A glutamate on one helix of GMP synthase from a Cloacimonadota bacterium faced the first two binding loops of the nanobody studied here. Beside that helix lay a stretch of target that ran from a short helix through a loop into a strand, with backbone groups open to hydrogen bonding. Every effect on binding described here comes from structure prediction, with structures and outcomes alike computed rather than measured.

Target sequence: MLTDEFDWLELLGEWLRYFAKKHVPILGICFGHQIIAHAWGGKVLDNPNGIEVGTKQIDFRKEVKNDQLLKEYYPVINAQVSHVQSVITLPEDTIVLASSKQEPYQAFRIGENIWGLQFHPEFNADIIKKLIVSKDKKYPGKIDVDRLLAEVKETPESYSILRKFGEIVTSNS

Starting nanobody: QVQLQESGGGLVQAGGSLRLSCAASGNIYDIFRMGWYRQAPGKEREFVAAINYSGGTDYADSVKGRFTISRDNAKNTVYLQMNSLKPEDTAVYYCASRKGLYWGQGTQVTVSS

Predicted structure:
Amino acid sequence: MLTDEFDWLELLGEWLRYFAKKHVPILGICFGHQIIAHAWGGKVLDNPNGIEVGTKQIDFRKEVKNDQLLKEYYPVINAQVSHVQSVITLPEDTIVLASSKQEPYQAFRIGENIWGLQFHPEFNADIIKKLIVSKDKKYPGKIDVDRLLAEVKETPESYSILRKFGEIVTSNS
Amino acid sequence: QVQLQESGGGLVQAGGSLRLSCAASGNIYDIFRMGWYRQAPGKEREFVAAINYSGGTDYADSVKGRFTISRDNAKNTVYLQMNSLKPEDTAVYYCASRKGLYWGQGTQVTVSS
Repeated sequence: MLTDEFDWLELLGEWLRYFAKKHVPILGICFGHQIIAHAWGGKVLDNPNGIEVGTKQIDFRKEVKNDQLLKEYYPVINAQVSHVQSVITLPEDTIVLASSKQEPYQAFRIGENIWGLQFHPEFNADIIKKLIVSKDKKYPGKIDVDRLLAEVKETPESYSILRKFGEIVTSNS
Repeated sequence: QVQLQESGGGLVQAGGSLRLSCAASGNIYDIFRMGWYRQAPGKEREFVAAINYSGGTDYADSVKGRFTISRDNAKNTVYLQMNSLKPEDTAVYYCASRKGLYWGQGTQVTVSS
């Protein structure tokens, strides 16, 4: 209904595929991760493992060691996470780079220059604390607010992914 | 702009233990991933162990189970606990950040039989 009414997801997908053919580096974060998966033929639904919110451990697969964006983060980082939906089916020829306990596709790559991250490298601890409280209000009884708040920590290593992506973009120009 | 200062090297008998330290200063982004390499006389420098800011570790096969890398993020200091040392562990041990973009001056470890 919403997507049919606006039809913007299909137009955005066309633009993403166009820039991918031009070898433009693309980074999709959270909703952007899901949009990229959709644009290349994947499927997005509610996360069957429930709401994932808070500071979470992101486990990188060995395939990441050859990845220009994420290789320095092997084998694990902590990152801020907030999502209700997930990529359930990845596009063909997608390389899975990372997971968390609740999300098997925390990071993926398509081709050489298209990355999707379900976690939020741009968030800090203060932002995720607010989102934990907000998710509890919106979905009462679905998360353990006190435990999640106690587990929050700063994630400057995750934030550095944005700097690394900027370096990739400027070296391709 | 990264400075790495090793300490803790020395002479030890086979089967013994040593703990190396590496204090780091400079741009935090350049020291998120830190590690140890070593170079024996007449050989190429080789990877030993690495640790990132979040505590993820990686080890060379030759040291797994004997060496443990750890870090104290408040002090920006990385440690290498070396147990069950063998004569073939004799080398200059170098602290490195970003897979060898930056190097310390090295500390000698000598394991006698």

Residues are numbered sequentially along each chain, without an antibody numbering scheme. The glutamate was the target's E157, and the binder's F32, N52, Y53 and S54 all touched it. In CDR1, the binder's Y29 rested farther along the same helix, while R33 hydrogen-bonded to the backbone of target Y74. From CDR3, R98 formed a salt bridge with target E72. Each trial was compared with the working design, the best one up to that point.

Trial 1 made the substitution Y29V in CDR1, and the calculation strongly disfavored it. The tyrosine had packed against S160 and R163 on the target helix. With valine, the nanobody could no longer be placed with confidence. A short, branched side chain probably could not cover the surface that the ring had reached.

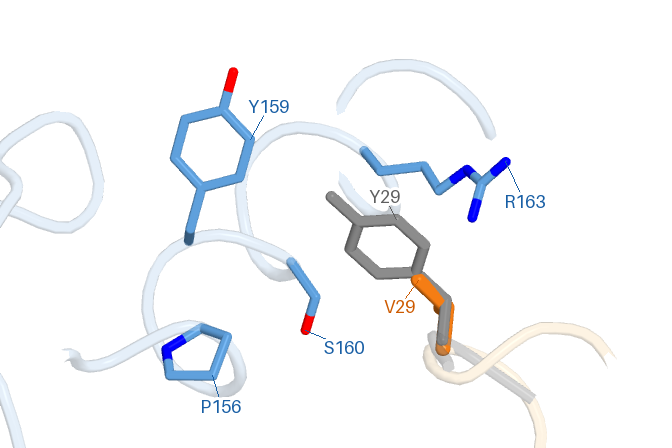
Y29V near target P156, Y159, S160 and R163, with the old side chain in gray, the new one in orange and target residues in blue. Here and below, any dashes link polar atoms that lie close in one sampled model; the text counts only contacts that most of the models share.

Trial 2, Y53N in CDR2, was also heavily disfavored. The binder's tyrosine had lain against target P156 and E157, and the asparagine variant gave no reliable model of the complex. Aromatic rings stack well on proline, and a small polar amide is likely a poor replacement for that flat face.

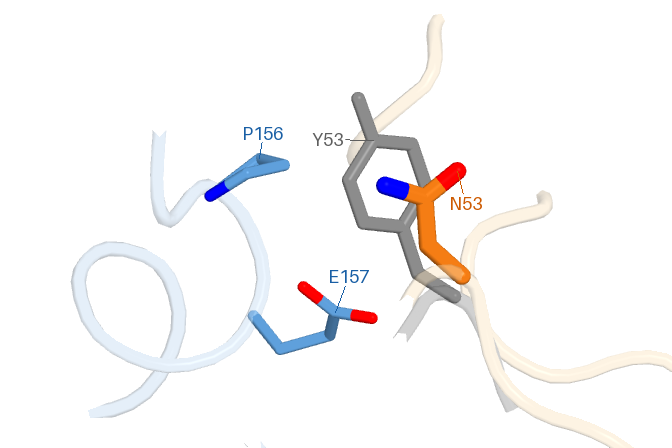
Y53N beside target P156 and E157.

Trial 3 combined S54G/K99D, and the calculation favored the pair. In CDR2, S54 had packed against target I77 and hydrogen-bonded to E157 and the backbone of N78. Glycine kept only the bond from its own backbone to E157. In CDR3, K99 had grazed target K71, whereas the new aspartate sat near the like-charged E72.

Neither change looked like a gain locally, but other contacts shifted. Binder Y29 picked up target Y159, F32 traded P156 for Y73, and R33 gained a hydrogen bond to the backbone of E72, while N52 stopped packing against E157. The loops may have settled into a better fit, though neither substitution can be credited alone. Both entered the working design.

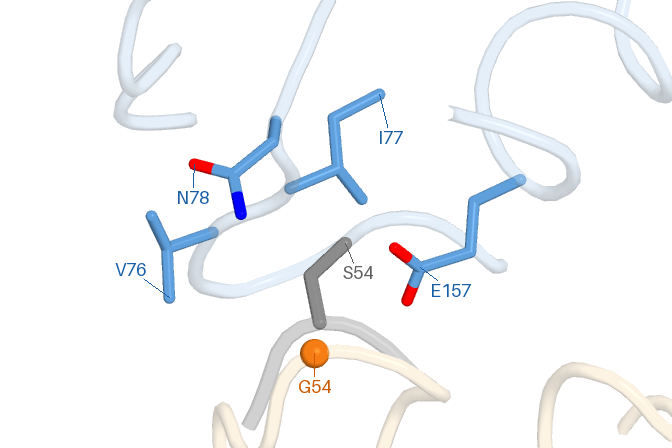
S54G with target V76, I77, N78 and E157.

Trial 4 introduced N52Y in CDR2 and was disfavored by a wide margin. In the working design, this asparagine hydrogen-bonded to the backbone of target Y73, Y74 and V76. With tyrosine, no dependable pose emerged. A compact amide can both donate and accept hydrogen bonds at close range, a role that a bulky ring presumably could not fill.

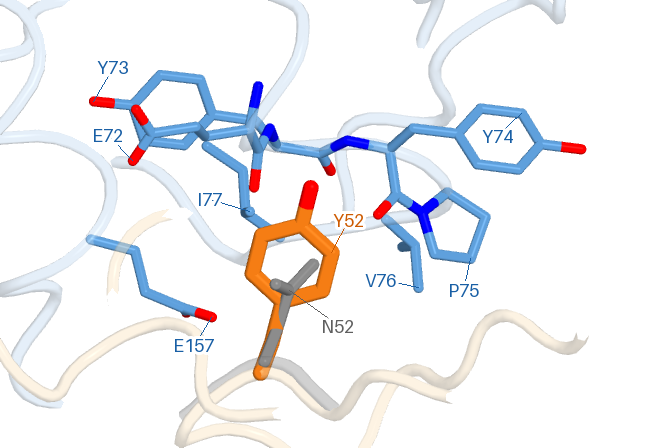
N52Y, overlaid on the earlier design's pose, with target E72 through I77 and E157.

In trial 5, the calculation came out strongly against L101E. This CDR3 leucine had no consistent contact with the target, yet the glutamate variant lost its confident placement. The contacts did not explain the result. One possibility is that the leucine supported the nanobody's own loop structure.

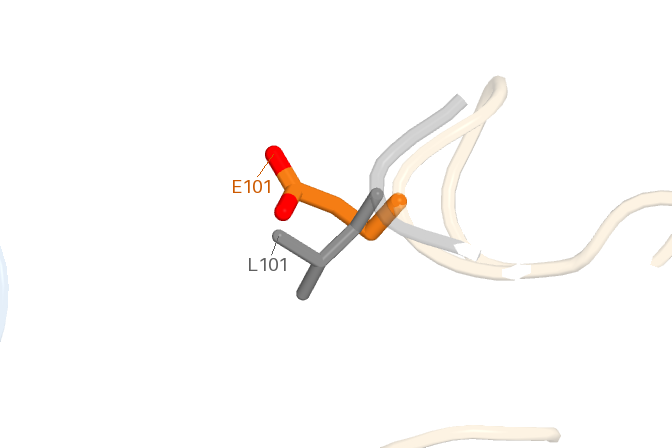
L101E, with no target residue close enough to be drawn.

Trial 6 tested G56M in CDR2, which was strongly disfavored. The glycine had only brushed target P75 and V76, and with methionine the position of the nanobody became uncertain. There may have been little room for a side chain, or the loop may have needed a backbone shape that glycine adopts most easily.

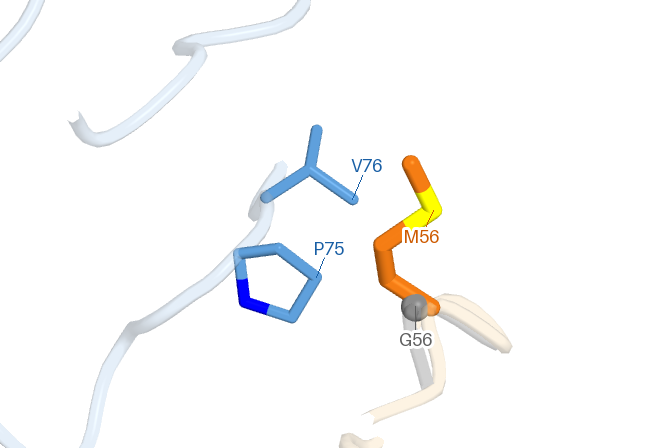
G56M, overlaid on the earlier design's pose, next to target P75 and V76.

Trial 7 put a smaller residue at the same position, G56T, and it too was heavily disfavored. The light contact with target P75 and V76 again gave way to an unreliable pose. Since both a long, flexible side chain and a short, polar one had fared badly, the difficulty seemed to lie in giving up glycine.

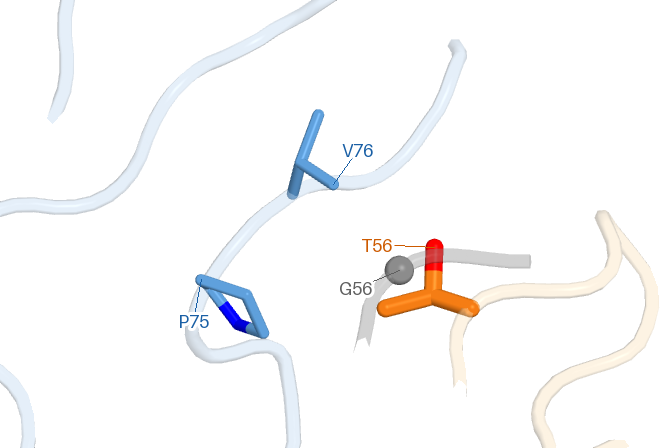
G56T next to target P75 and V76.

Trial 8, Y53G, was sharply disfavored by the calculation. Besides packing against target P156 and E157, the binder's Y53 now hydrogen-bonded to E157 through its backbone. Glycine could in principle make that bond, but the variant had no convincing pose. Together with Y53N, this suggested that the ring's packing mattered in its own right.

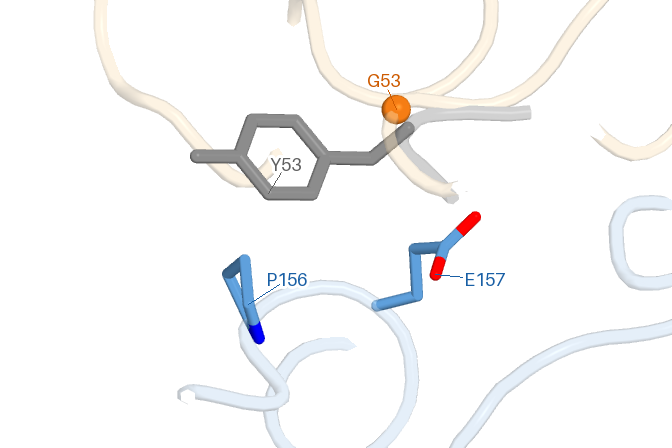
Y53G, overlaid on the earlier design's pose, beside target P156 and E157.

Trial 9 made the CDR2 substitution T57I, and the calculation favored it. Threonine had made only glancing contact with target P75, and isoleucine did the same, so the contacts offered no explanation. Both residues branch close to the backbone, and the more hydrophobic one may have suited the edge of the proline or the binder's own surface. T57I joined the working design.

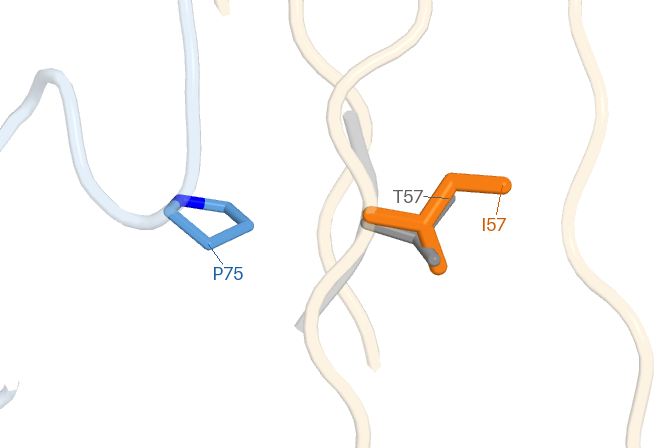
T57I near target P75.

Trial 10 brought F32L into CDR1 and was strongly favored. Phenylalanine had packed against target Y73, E157 and S160. Leucine kept E157, let go of the other two and reached P156. Elsewhere, the binder's I28 lost its contact with P156, and D30 came close to the like-charged target E167.

The improvement therefore did not come from touching more of the target. A smaller, more flexible hydrophobic side chain may simply have fitted better against this end of the helix. F32L was carried forward.

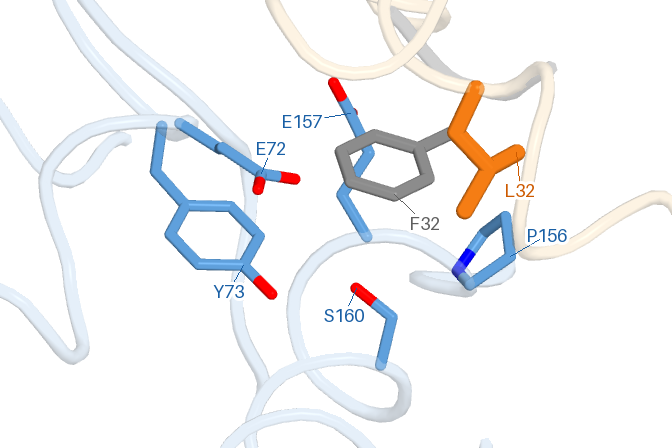
F32L among target E72, Y73, P156, E157 and S160.

Trial 11 tried R98Y in CDR3, which the calculation strongly disfavored. The arginine had packed against target E72 and formed salt bridges with both E72 and E167, despite lying near the positive K164. Tyrosine kept the packing but could not replace the charge pairing.

The rest of the interface shifted too. Binder D30 left E167 for a salt bridge with target R163, and D99 made a backbone hydrogen bond to E72 while bringing its negative charge close to it. Y29 lost its packing against S160 and R163. The new bonds apparently did not make up for the lost arginine bridges and helix contacts.

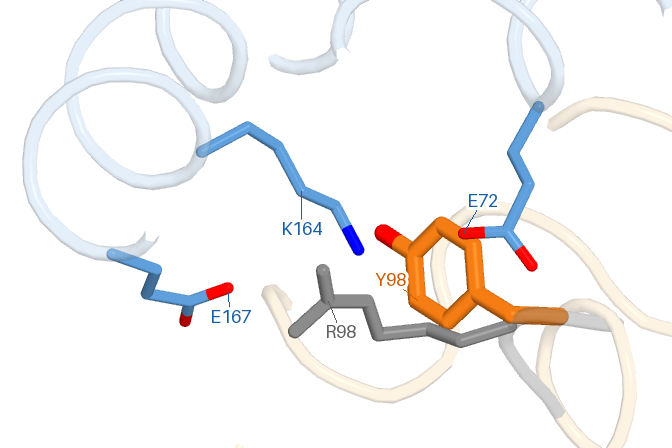
R98Y with target E72, K164 and E167.

Trial 12, R98K, was disfavored as well, though less severely. Lysine kept the salt bridge to target E167 but lost both the bridge and the packing with E72. The like-charge contacts of this position with target K164, and of binder D30 with E167, also disappeared, without rescuing the variant. Positive charge seemed to do part of the job, while arginine's broad guanidinium group could serve both glutamates at once.

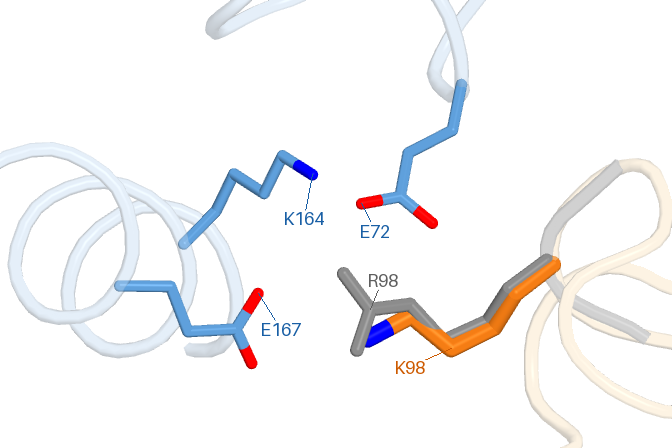
R98K with target E72, K164 and E167.

Trial 13 paired N52T/G56F, and the calculation weighed heavily against it. The pair replaced the asparagine that bonded to the backbone of target Y73, Y74 and V76, along with the glycine beside P75 and V76. No trustworthy pose remained. Both positions had already proved sensitive, so the loss could not be assigned to either.

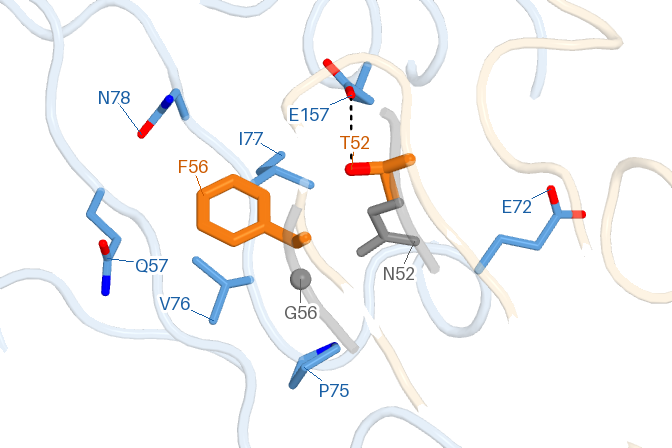
N52T/G56F with target Q57, E72, P75, V76, I77, N78 and E157.

In trial 14, Y29W was neither favored nor disfavored to any clear degree. Tyrosine had packed against target Y159, S160 and R163, and tryptophan kept Y159 and R163 while exchanging S160 for P156. Set beside the earlier valine result, this suggested that the position needed a broad side chain and could accept either ring. The working design kept its tyrosine.

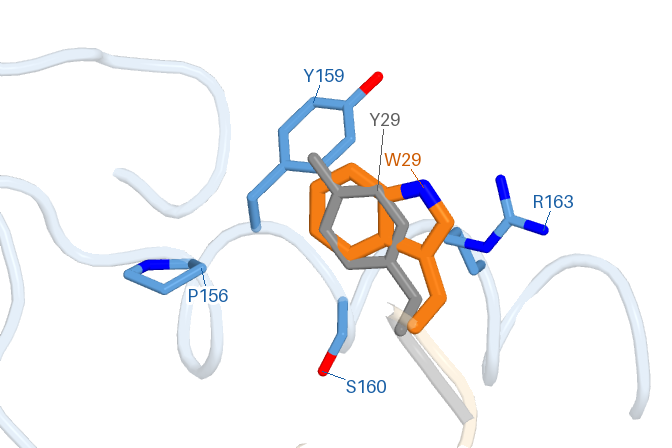
Y29W against target P156, Y159, S160 and R163.

Trial 15 tested N52V alone, and it was strongly disfavored. Valine is close to asparagine in size, but its side chain cannot hydrogen-bond to the backbone of target Y73, Y74 and V76. The complex was again poorly defined. Bulk alone was thus unlikely to explain the sensitivity of this position, and the amide's bonding pattern was the better candidate.

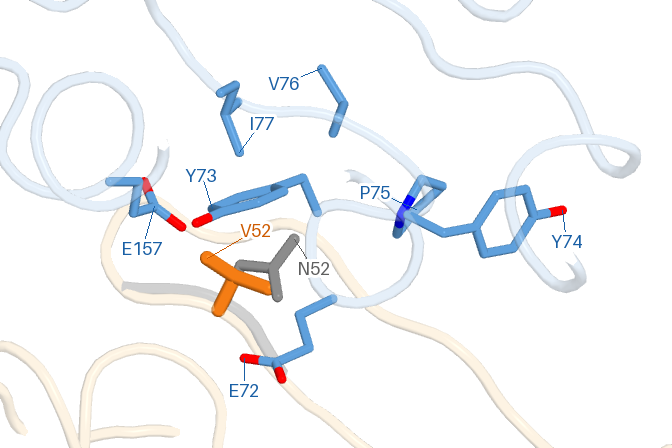
N52V, overlaid on the earlier design's pose, with target E72 through I77 and E157.

Trial 16 combined Y53N/G56Q, and the calculation disfavored it by a large margin. The binder gave up both the ring against target P156 and E157 and the glycine next to P75 and V76, and it could not be placed reliably. Y53N had already done poorly alone in the starting design, so this result said little about glutamine itself.

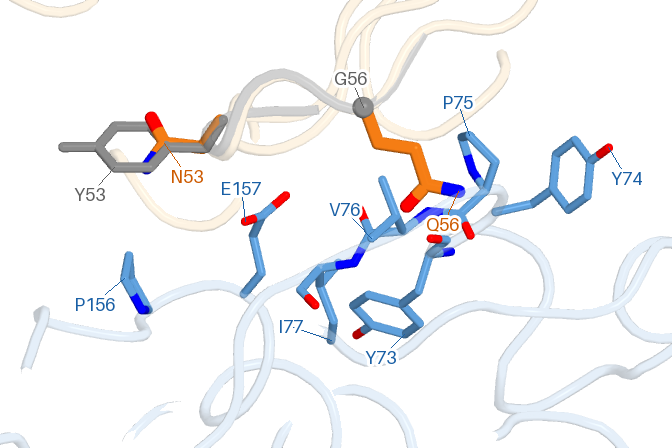
Y53N/G56Q, overlaid on the earlier design's pose, with target Y73 through I77, P156 and E157.

Trial 17, G56K/D58P in CDR2, was strongly disfavored. This variant still had a defined pose. Lysine skimmed target P75 but lost the glycine's slight contact with V76. D58 had formed a salt bridge with target K65 and packed against Y74, and proline did neither. The binder's N52 also lost its hydrogen bonds to the backbone of Y73 and Y74, while gaining packing against E157. Either substitution, or both, may have distorted the loop enough to displace that asparagine.

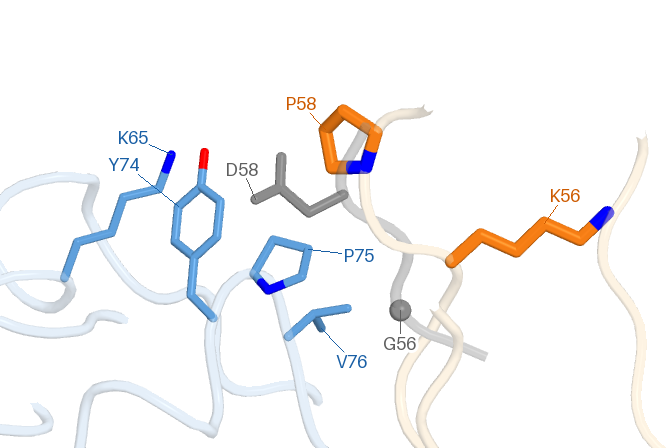
G56K/D58P with target K65, Y74, P75 and V76.

The best design overall was the one reached in trial 10, carrying F32L/S54G/T57I/K99D. The calculation strongly favored it over the starting nanobody, and its interface was predicted with confidence.

Final nanobody: QVQLQESGGGLVQAGGSLRLSCAASGNIYDILRMGWYRQAPGKEREFVAAINYGGGIDYADSVKGRFTISRDNAKNTVYLQMNSLKPEDTAVYYCASRDGLYWGQGTQVTVSS

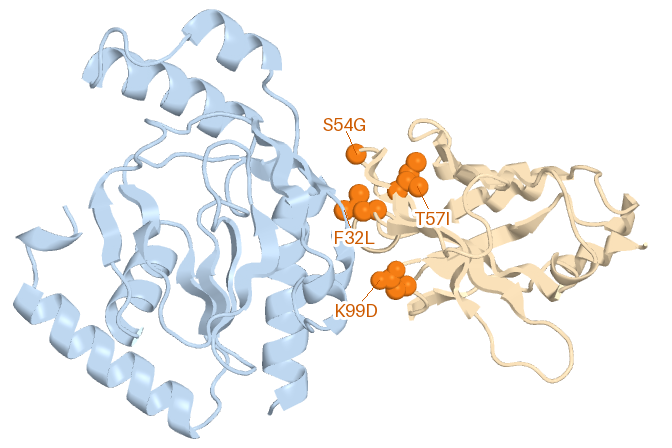
The final complex, with the target in pale blue, the binder in pale orange and the side chains that differ from the start as orange spheres.

Along the target helix, the predictions favored well-fitted packing. That meant a large aromatic at binder position 29 against Y159 and R163, tyrosine at 53 against P156 and E157, and leucine over phenylalanine at 32. The backbones of binder Y53 and G54 supplied hydrogen bonds to E157.

Across the rest of the site, they favored specific polar partners. Asparagine at binder position 52 bonded to the target backbone at Y73, Y74 and V76, and arginine at 98 bridged E72 and E167. Binder R33 bonded to the backbone of E72 and Y74, and D58 paired with K65, though neither was tested alone. Isoleucine was preferred at 57 for reasons that stayed unclear, and G54 and D99 were supported only as a pair.

The changes to avoid, by these predictions, were small side chains at binder positions 29 and 53, replacement of N52 or R98, any of the side chains tried at 56, and glutamate at 101. The last two positions made little or no contact with the target, yet the calculation still favored leaving G56 and L101 in place.